The target is a ParB/RepB/Spo0J family partition protein from Bifidobacterium.

Target sequence: MSNYQSDQIKLINTSLIDPHPDNPRKQIGDVTDLAASIKANGLLSPLSVVPHGQRYRVIAGHRRLAACKQAGTGAVPCFVLDLDPLQQLEAMVTENCQREQLTTMEEADAIQG

Starting nanobody, numbered sequentially along the chain: EVQLVESGGGLVQAGDSLRLSCTASGRTSSIIGTAWFRQAPGKEREFVSVISSDELYADYADSVRGRFSISADSAKNTVYLQMNSLKPEDTAVYYCAVLGPNLFGPLTRPEAYSHWGQGTQVTVSS

This is the structural model for those sequences.
């Protein structure tokens, strides 16, 4: 399977994009400030999604999806990835680990102590 | 490279209809959406309508909602703007523009669009 599709951006109707049901992170939080920024400046980083039937599931950008919906953005640019279910889970876990890099360093310090 | 050719403009009376066409050629596989803008004398270029390349999303400026309809024939690389119930305020040069894969920003801003057609004049007399 080629990774060529990971560079393809599509303008996708926001109503066809769902949070990933296996996303390890269940809490999205308040996106009001992010929504205001998106309304004024647009989405500066495309979402990463995978196709699922006639719809799409988020791999990276769950907060940005929520913010786009709150801002009333009808369509968003997305990277469309070709990932099987294991690859999807790995990609979501990797993204979450990168965002919690400080917490991981704190855990490593505690283990050595 | 993408090239865009508009057609279908002209002089009509208030209440009439016109259909504009925008045909794309060149590297059309990179187009993710197509929009219409218009520019009246002395005014800034104004968003009119946008359609995604998969045709599953379309939107309109409030001033034209309910009167204008955007559609596409992807087999012909052509996007249409059906303009009904035309008013003198619709008089402008109409431009089509395309979104490429590297474009970010609000879809209503001209800066979001990478390539533009030459424009076609629509004049609505009262």
């Amino acid at each position: 399977m080629s990774n060529y599709q990971s560079d393809q951006i599509k303008l996708i109707n926001t109503s066809l994009i769902d949070p990933h049901p296996d996303n390890p992170r269940k809490q999205i939080g308040d996106v009001t400030d992010l929504a205001a920024s998106i309304k004024a400046n647009g989405l500066l980083s495309p979402l990463s999604v995978v196709p699922h039937g006639q719809r799409y599931r988020v791999i990276a950008g769950h907060r940005r999806l929520a913010a786009c919906k709150q801002a009333g953005t009808g369509a968003v640019p997305c990277f469309v990835l070709d990932l099987d279910p294991l690859q999807q889970l790995e990609a979501m876990v990797t993204e979450n680990c990168q965002r919690e890099q400080l917490t991981t360093m704190e855990e490593a310090d505690a283990i050595q102590g | 490279e993408v090239q865009l050719v508009e057609s279908g403009g002209g002089l009509v009376q208030a209440g009439d209809s016109l259909r504009l066409s925008c045909t794309a050629s060149g590297r059309t596989s990179s187009i993710i959406g197509t929009a219409w803008f218009r520019q009246a004398p002395g005014k800034e270029r104004e968003f009119v309508s946008v359609i995604s390349s998969d045709e599953l999303y379309a939107d309109y400026a409030d001033s034209v909602r309910g009167r204008f309809s955007i559609s596409a024939d992807s087999a012909k690389n052509t996007v249409y703007l059906q303009m009904n119930s035309l008013k003198p305020e619709d008089t402008a040069v109409y431009y089509c523009a395309v979104l490429g894969p590297n474009l970010f920003g609000p879809l209503t801003r001209p800066e979001a669009y990478s390539h533009w057609g030459q424009g076609t004049q629509v004049t609505v007399s009262s």

Every structure and every effect on binding described here comes from computation, not from experiment.

What does I32F, which puts an aromatic ring into the nanobody's CDR1, do to binding?

Result: It is expected to hurt badly. Binder Ile32 rests against target Ile9 and Leu11, but the mutant cannot be placed reliably, leaving the cause unclear. The starting design remains the incumbent.

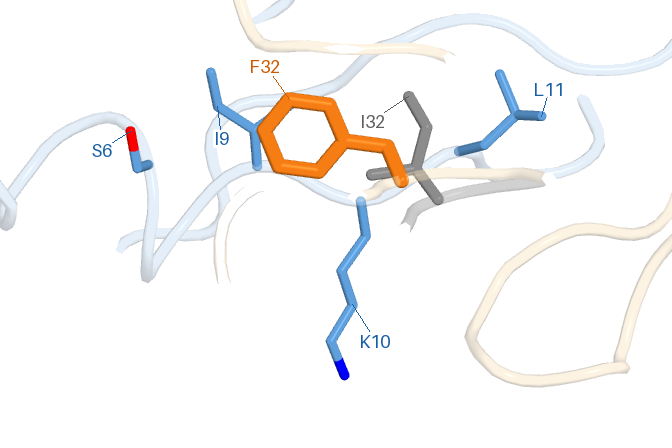
I32F is shown with the old side chain gray, the new one orange, and target Ser6, Ile9, Lys10 and Leu11 blue. Throughout, dashed lines are the polar contacts of just the one model drawn; some don't hold up in repeat predictions, and the text doesn't count them.

How does I32F + F104Y fare, with a hydroxyl added in CDR3 as well?

Result: This pair is also expected to hurt greatly and is dropped. Binder Phe104 originally touches target Leu44. With no dependable model of the mutant, the hydroxyl's part is unknown.

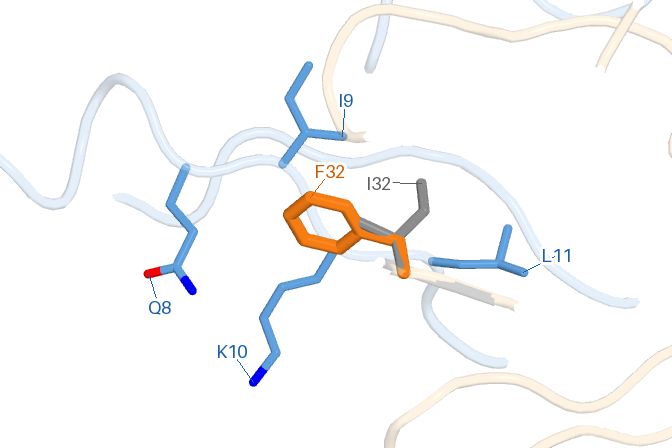
I32F is overlaid on the earlier pose, beside target Gln8, Ile9, Lys10 and Leu11.

What follows from P101M + G105T in CDR3?

Result: The mutations are expected to hurt, so the incumbent stays. Binder Pro101 lies against target Ile9, and Gly105 grazes target Asn41 and Gly42. The mutant's placement is uncertain; replacing rigid proline and flexible glycine may reshape the loop.

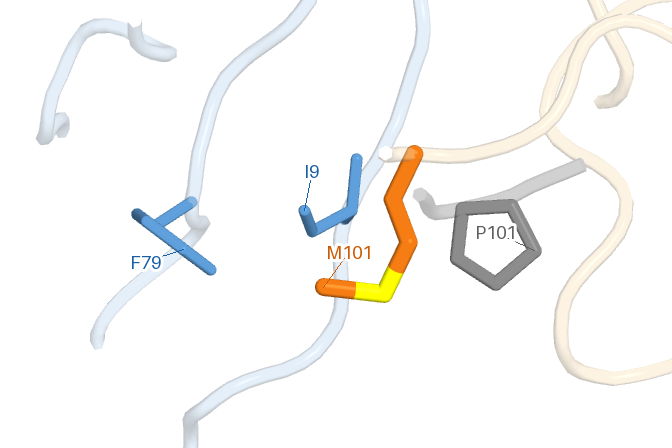
P101M appears with target Ile9 and Phe79.

What about L103H + A112T, which makes two CDR3 positions more polar?

Result: It is expected to help and becomes the incumbent. Neither position holds a stable target contact before or after. Elsewhere, binder Leu99 now meets target Leu11, and binder Phe104 reaches target Pro77. The effect may be indirect, through loop shape, and cannot be assigned to either mutation alone.

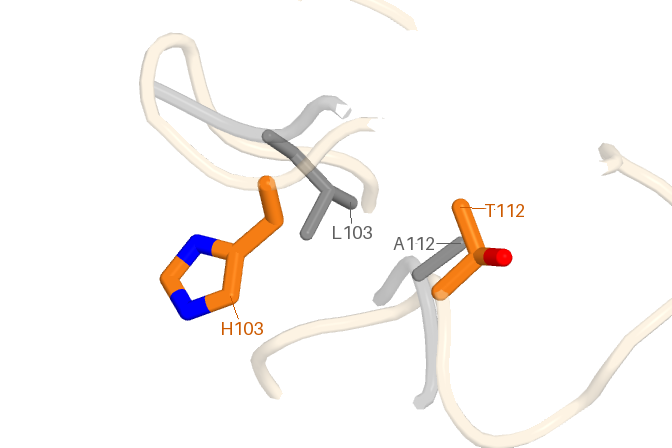
L103H + A112T is shown, with no target residue near enough to draw.

What does I32F do on this new background?

Result: Here it is expected to help, and it is kept. Binder Phe32 retains target Ile9 and Leu11 and adds Lys10 and Pro77, suggesting that the broader ring covers more of this largely nonpolar patch. Binder Phe104 gains target Ile9, while binder Leu99 and Pro101 loosen their packing and Arg109 loses a hydrogen bond to the target's Ala40 backbone. The same mutation thus has opposite effects with and without L103H + A112T.

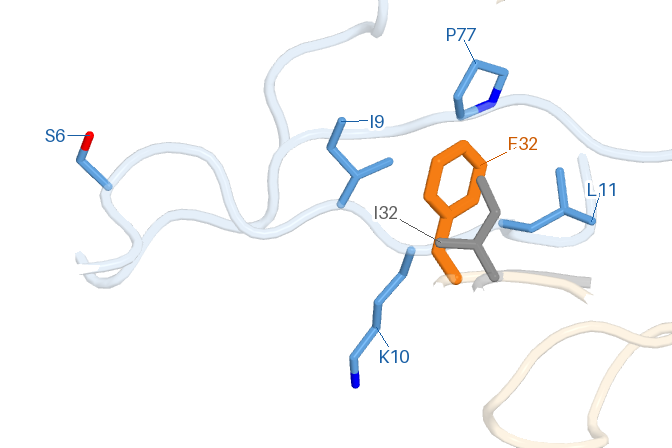
I32F is drawn among target Ser6, Ile9, Lys10, Leu11 and Pro77.

How does the incumbent respond to F104Y alone?

Result: The mutation is expected to hurt severely and is discarded. The binder shifts, and its residue 104 trades target Ile9, Leu44 and Pro46 for Gly42 and Leu43, keeping only Pro77. This version of the loop may have trouble accommodating the hydroxyl.

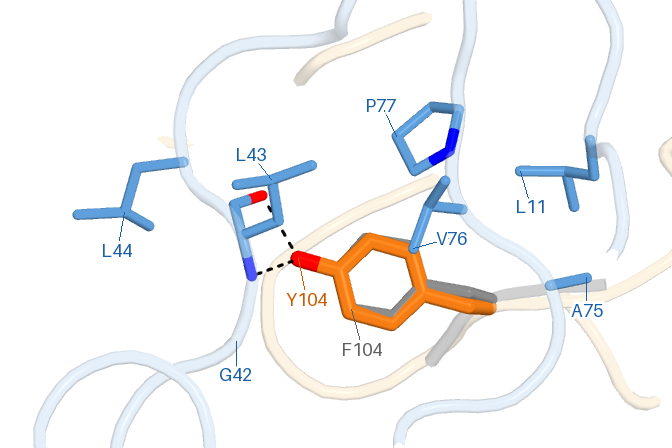
F104Y is shown near target Gly42, Leu43, Leu44 and Pro77, with the old binder overlaid on the new pose.

What comes of S52N + L99I, an amide in CDR2 and a β-branched side chain in CDR3?

Result: Together they are expected to hurt a great deal, and neither is retained. Binder Ser52 contacts target Leu11, which binder Leu99 only brushes. The mutant sits differently, with both new residues against target Phe79 and Ile99 also against target Ile9. The altered shapes may fit poorly around Leu11.

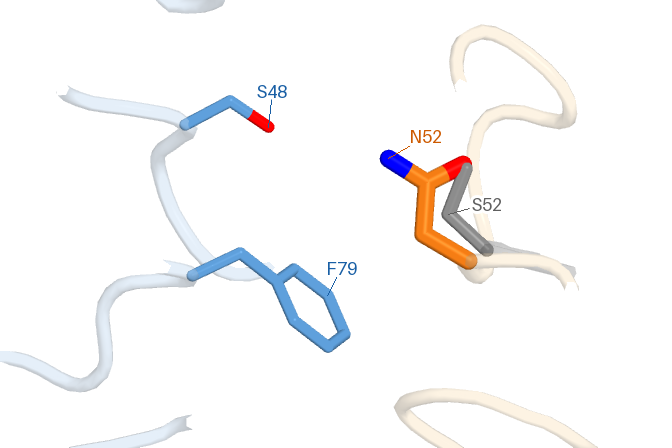
S52N appears beside target Ser48 and Phe79, with the old binder superimposed on the new pose.

What happens when Y57L + F104N removes a ring from both CDR2 and CDR3?

Result: This is expected to hurt sharply, leaving the incumbent in place. Binder Tyr57 covers target Asn13, Gly74 and Ala75, while Phe104 nestles among target Ile9, Leu44, Pro46 and Pro77. No trustworthy arrangement emerges for the mutant, plausibly because smaller side chains cannot replace that packing.

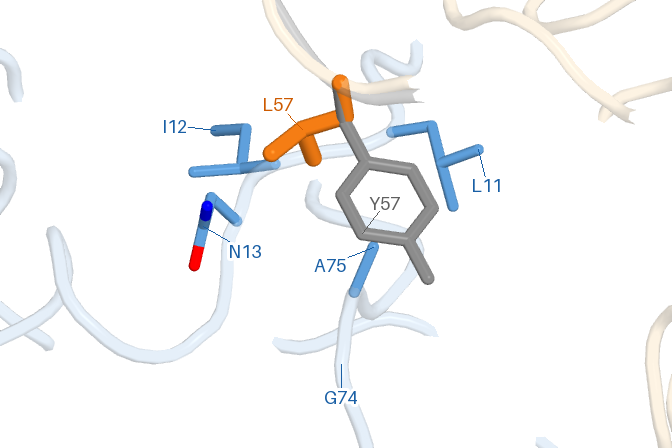
Y57L is laid onto the earlier pose near target Asn13, Gly74 and Ala75.

How does L107Y in CDR3 turn out?

Result: It is expected to hurt heavily and is set aside. Binder Leu107 makes a hydrophobic contact with target Leu11. The larger, more polar tyrosine may not fit there, though the mutant's position is too uncertain to tell.

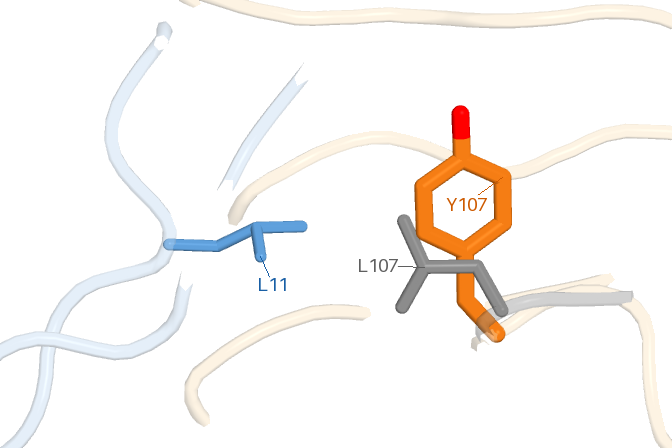
L107Y is superimposed on the earlier pose beside target Leu11.

What is the effect of P101F + F104M, which moves an aromatic ring along CDR3?

Result: The move is expected to hurt markedly and is rejected. Binder Pro101 only skims target Ile9, whereas Phe104 sits in the target's hydrophobic patch. The mutant has no convincing placement; lost loop rigidity, lost ring packing or added bulk could each contribute.

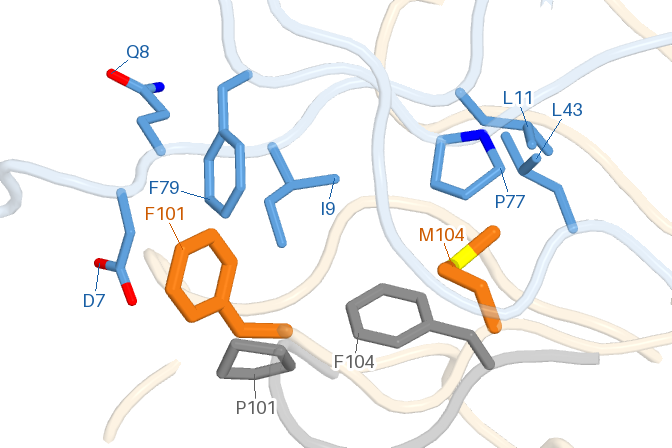
P101F + F104M is overlaid on the earlier pose near target Ile9, Leu11, Leu43, Pro77 and Phe79.

What about F104V + R109K, two smaller side chains in CDR3?

Result: These are expected to hurt badly, and the incumbent stands. Binder Arg109 only grazes target Asn41, while valine probably cannot span the patch that binder Phe104 covers. The mutant's contacts are unresolved, and the two effects cannot be separated.

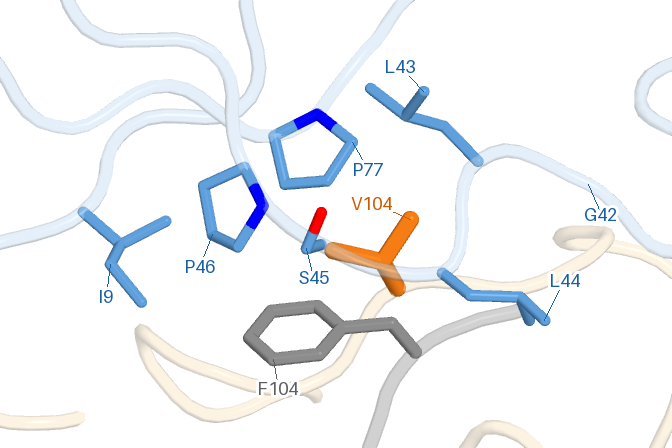
F104V is laid onto the earlier pose among target Ile9, Leu44, Pro46 and Pro77.

What does a hydroxyl on the CDR1 ring, F32Y, do?

Result: Predicted binding is about unchanged, so Phe32 stays. Binder Tyr32 keeps target Ile9, Leu11 and Pro77 but loses Lys10. Either ring appears to supply the main packing.

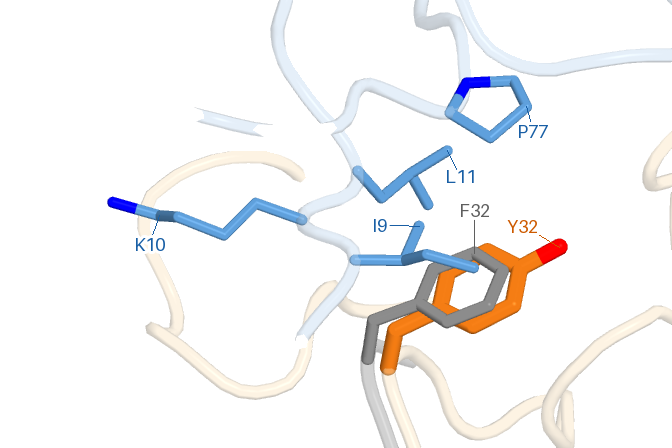
F32Y is shown with target Ile9, Lys10, Leu11 and Pro77.

How does L56S + P106K, spanning CDR2 and CDR3, compare?

Result: The pair is expected to help and is carried forward. Binder Leu56 has no persistent contact by this stage, and Ser56 just brushes target Leu11. Where binder Pro106 rests on target Asn41 and Gly42, Lys106 hydrogen-bonds to the target's Lys39 backbone and pairs main chain to main chain with Asn41. Binder Gly105 gains a similar backbone bond with target Leu43. Replacing proline supplies a backbone NH and may let the loop align with the target, though neither mutation is tested alone.

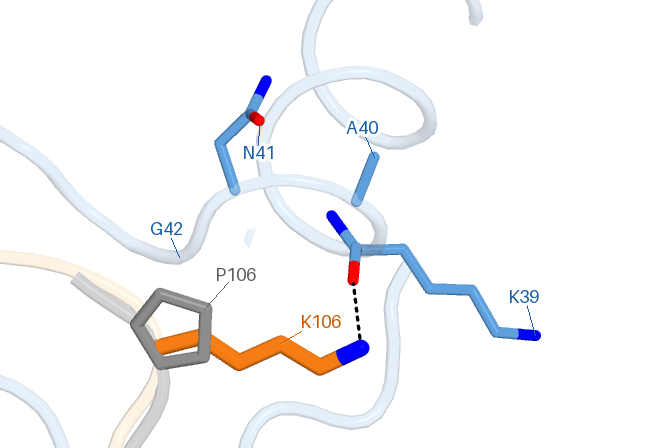
P106K appears beside target Lys39, Ala40, Asn41 and Gly42.

What if K106W places tryptophan at that CDR3 position?

Result: It is expected to hurt greatly, so lysine remains. Binder Lys106 bonds to target Lys39 and Asn41, whereas the mutant cannot be positioned with confidence. Tryptophan also has a backbone NH, so its bulk or the loss of lysine's amine is the likelier cause.

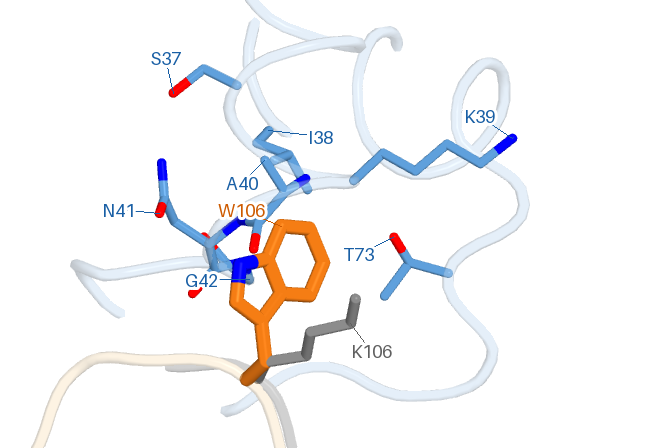
K106W is overlaid on the earlier pose near target Lys39, Ala40, Asn41 and Gly42.

What does A58T + F104Y, in CDR2 and CDR3, do to this incumbent?

Result: Little difference in binding is expected, and the pair is not adopted. Binder position 58 has no lasting contact in either form. Binder Tyr104 keeps target Leu44, Pro46 and Pro77 but loses Ile9, and the hydrogen bond from the binder's Ser29 backbone to target Gln8 disappears.

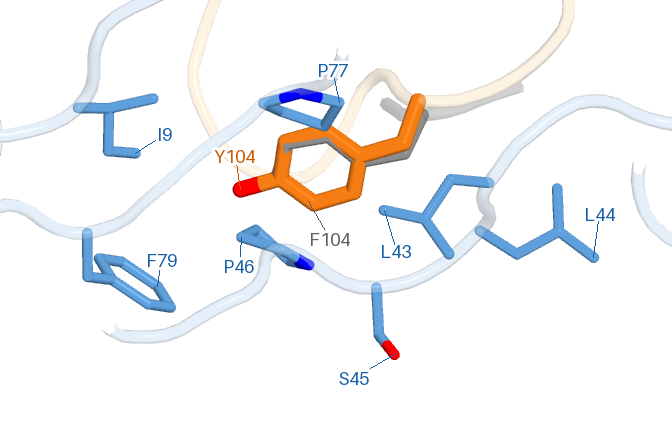
F104Y is drawn with target Ile9, Leu44, Pro46 and Pro77.

And F104Y + E111S, which also removes a negative charge from CDR3?

Result: It is expected to be roughly neutral, so the incumbent holds. Binder Tyr104 preserves the packing against target Ile9, Leu44, Pro46 and Pro77. Binder position 111 has no stable contact before or after, and the Ser29 bond is again lost. Tyrosine may be tolerated now because the neighboring backbone bonds steady the loop, although the accompanying mutations could matter too.

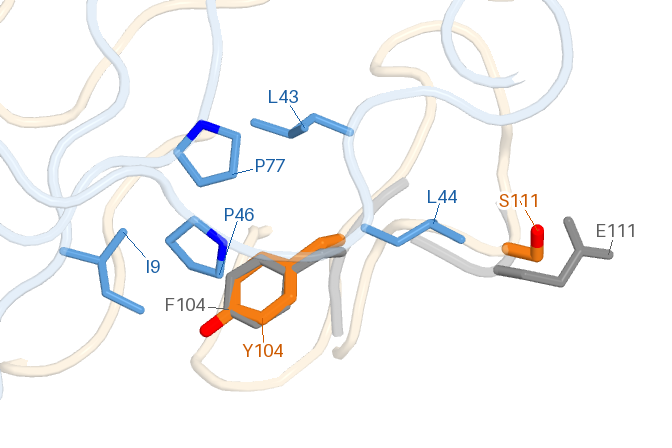
F104Y + E111S is shown with target Ile9, Leu43, Leu44, Pro46 and Pro77.

The best design overall carries I32F + L56S + L103H + P106K + A112T. It is predicted to bind far better than the starting nanobody, with a confidently modelled interface.

Final sequence: EVQLVESGGGLVQAGDSLRLSCTASGRTSSIFGTAWFRQAPGKEREFVSVISSDESYADYADSVRGRFSISADSAKNTVYLQMNSLKPEDTAVYYCAVLGPNHFGKLTRPETYSHWGQGTQVTVSS

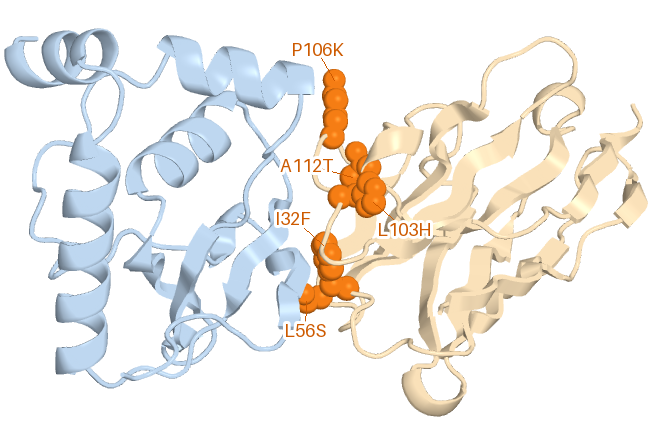
The whole final complex shows the target in pale blue and the binder in pale orange, with side chains that differ from the start as orange spheres.

Against this target, the predictions favor two aromatic rings on a shared hydrophobic surface: binder Phe32 on target Ile9, Lys10, Leu11 and Pro77, and binder Phe104 on target Ile9, Leu44, Pro46 and Pro77. Context matters for both. Phe32 is favored only with L103H + A112T present. Tyrosine does about as well at 32, but at 104 it is tolerated only in mutants that also carry L56S + P106K.

Beside the rings, the predictions favor a CDR3 that hydrogen-bonds to the target's backbone, with binder Gly105 reaching target Leu43, Lys106 reaching Lys39 and Asn41, and Arg109 reaching Ala40. The binder's small Ser52 and aliphatic Leu107 meet target Leu11, and its Tyr57 covers target Asn13, Gly74 and Ala75. Binder Ser29 bonds to target Gln8, and binder Asp54 forms a salt bridge with target Lys10, though neither is tested by mutation.

The predictions argue against tryptophan at binder position 106 and tyrosine at 107. They also disfavor nonaromatic residues at 104, replacement of Pro101, and S52N, Y57L, L99I, G105T and R109K, but that evidence comes only from paired mutations.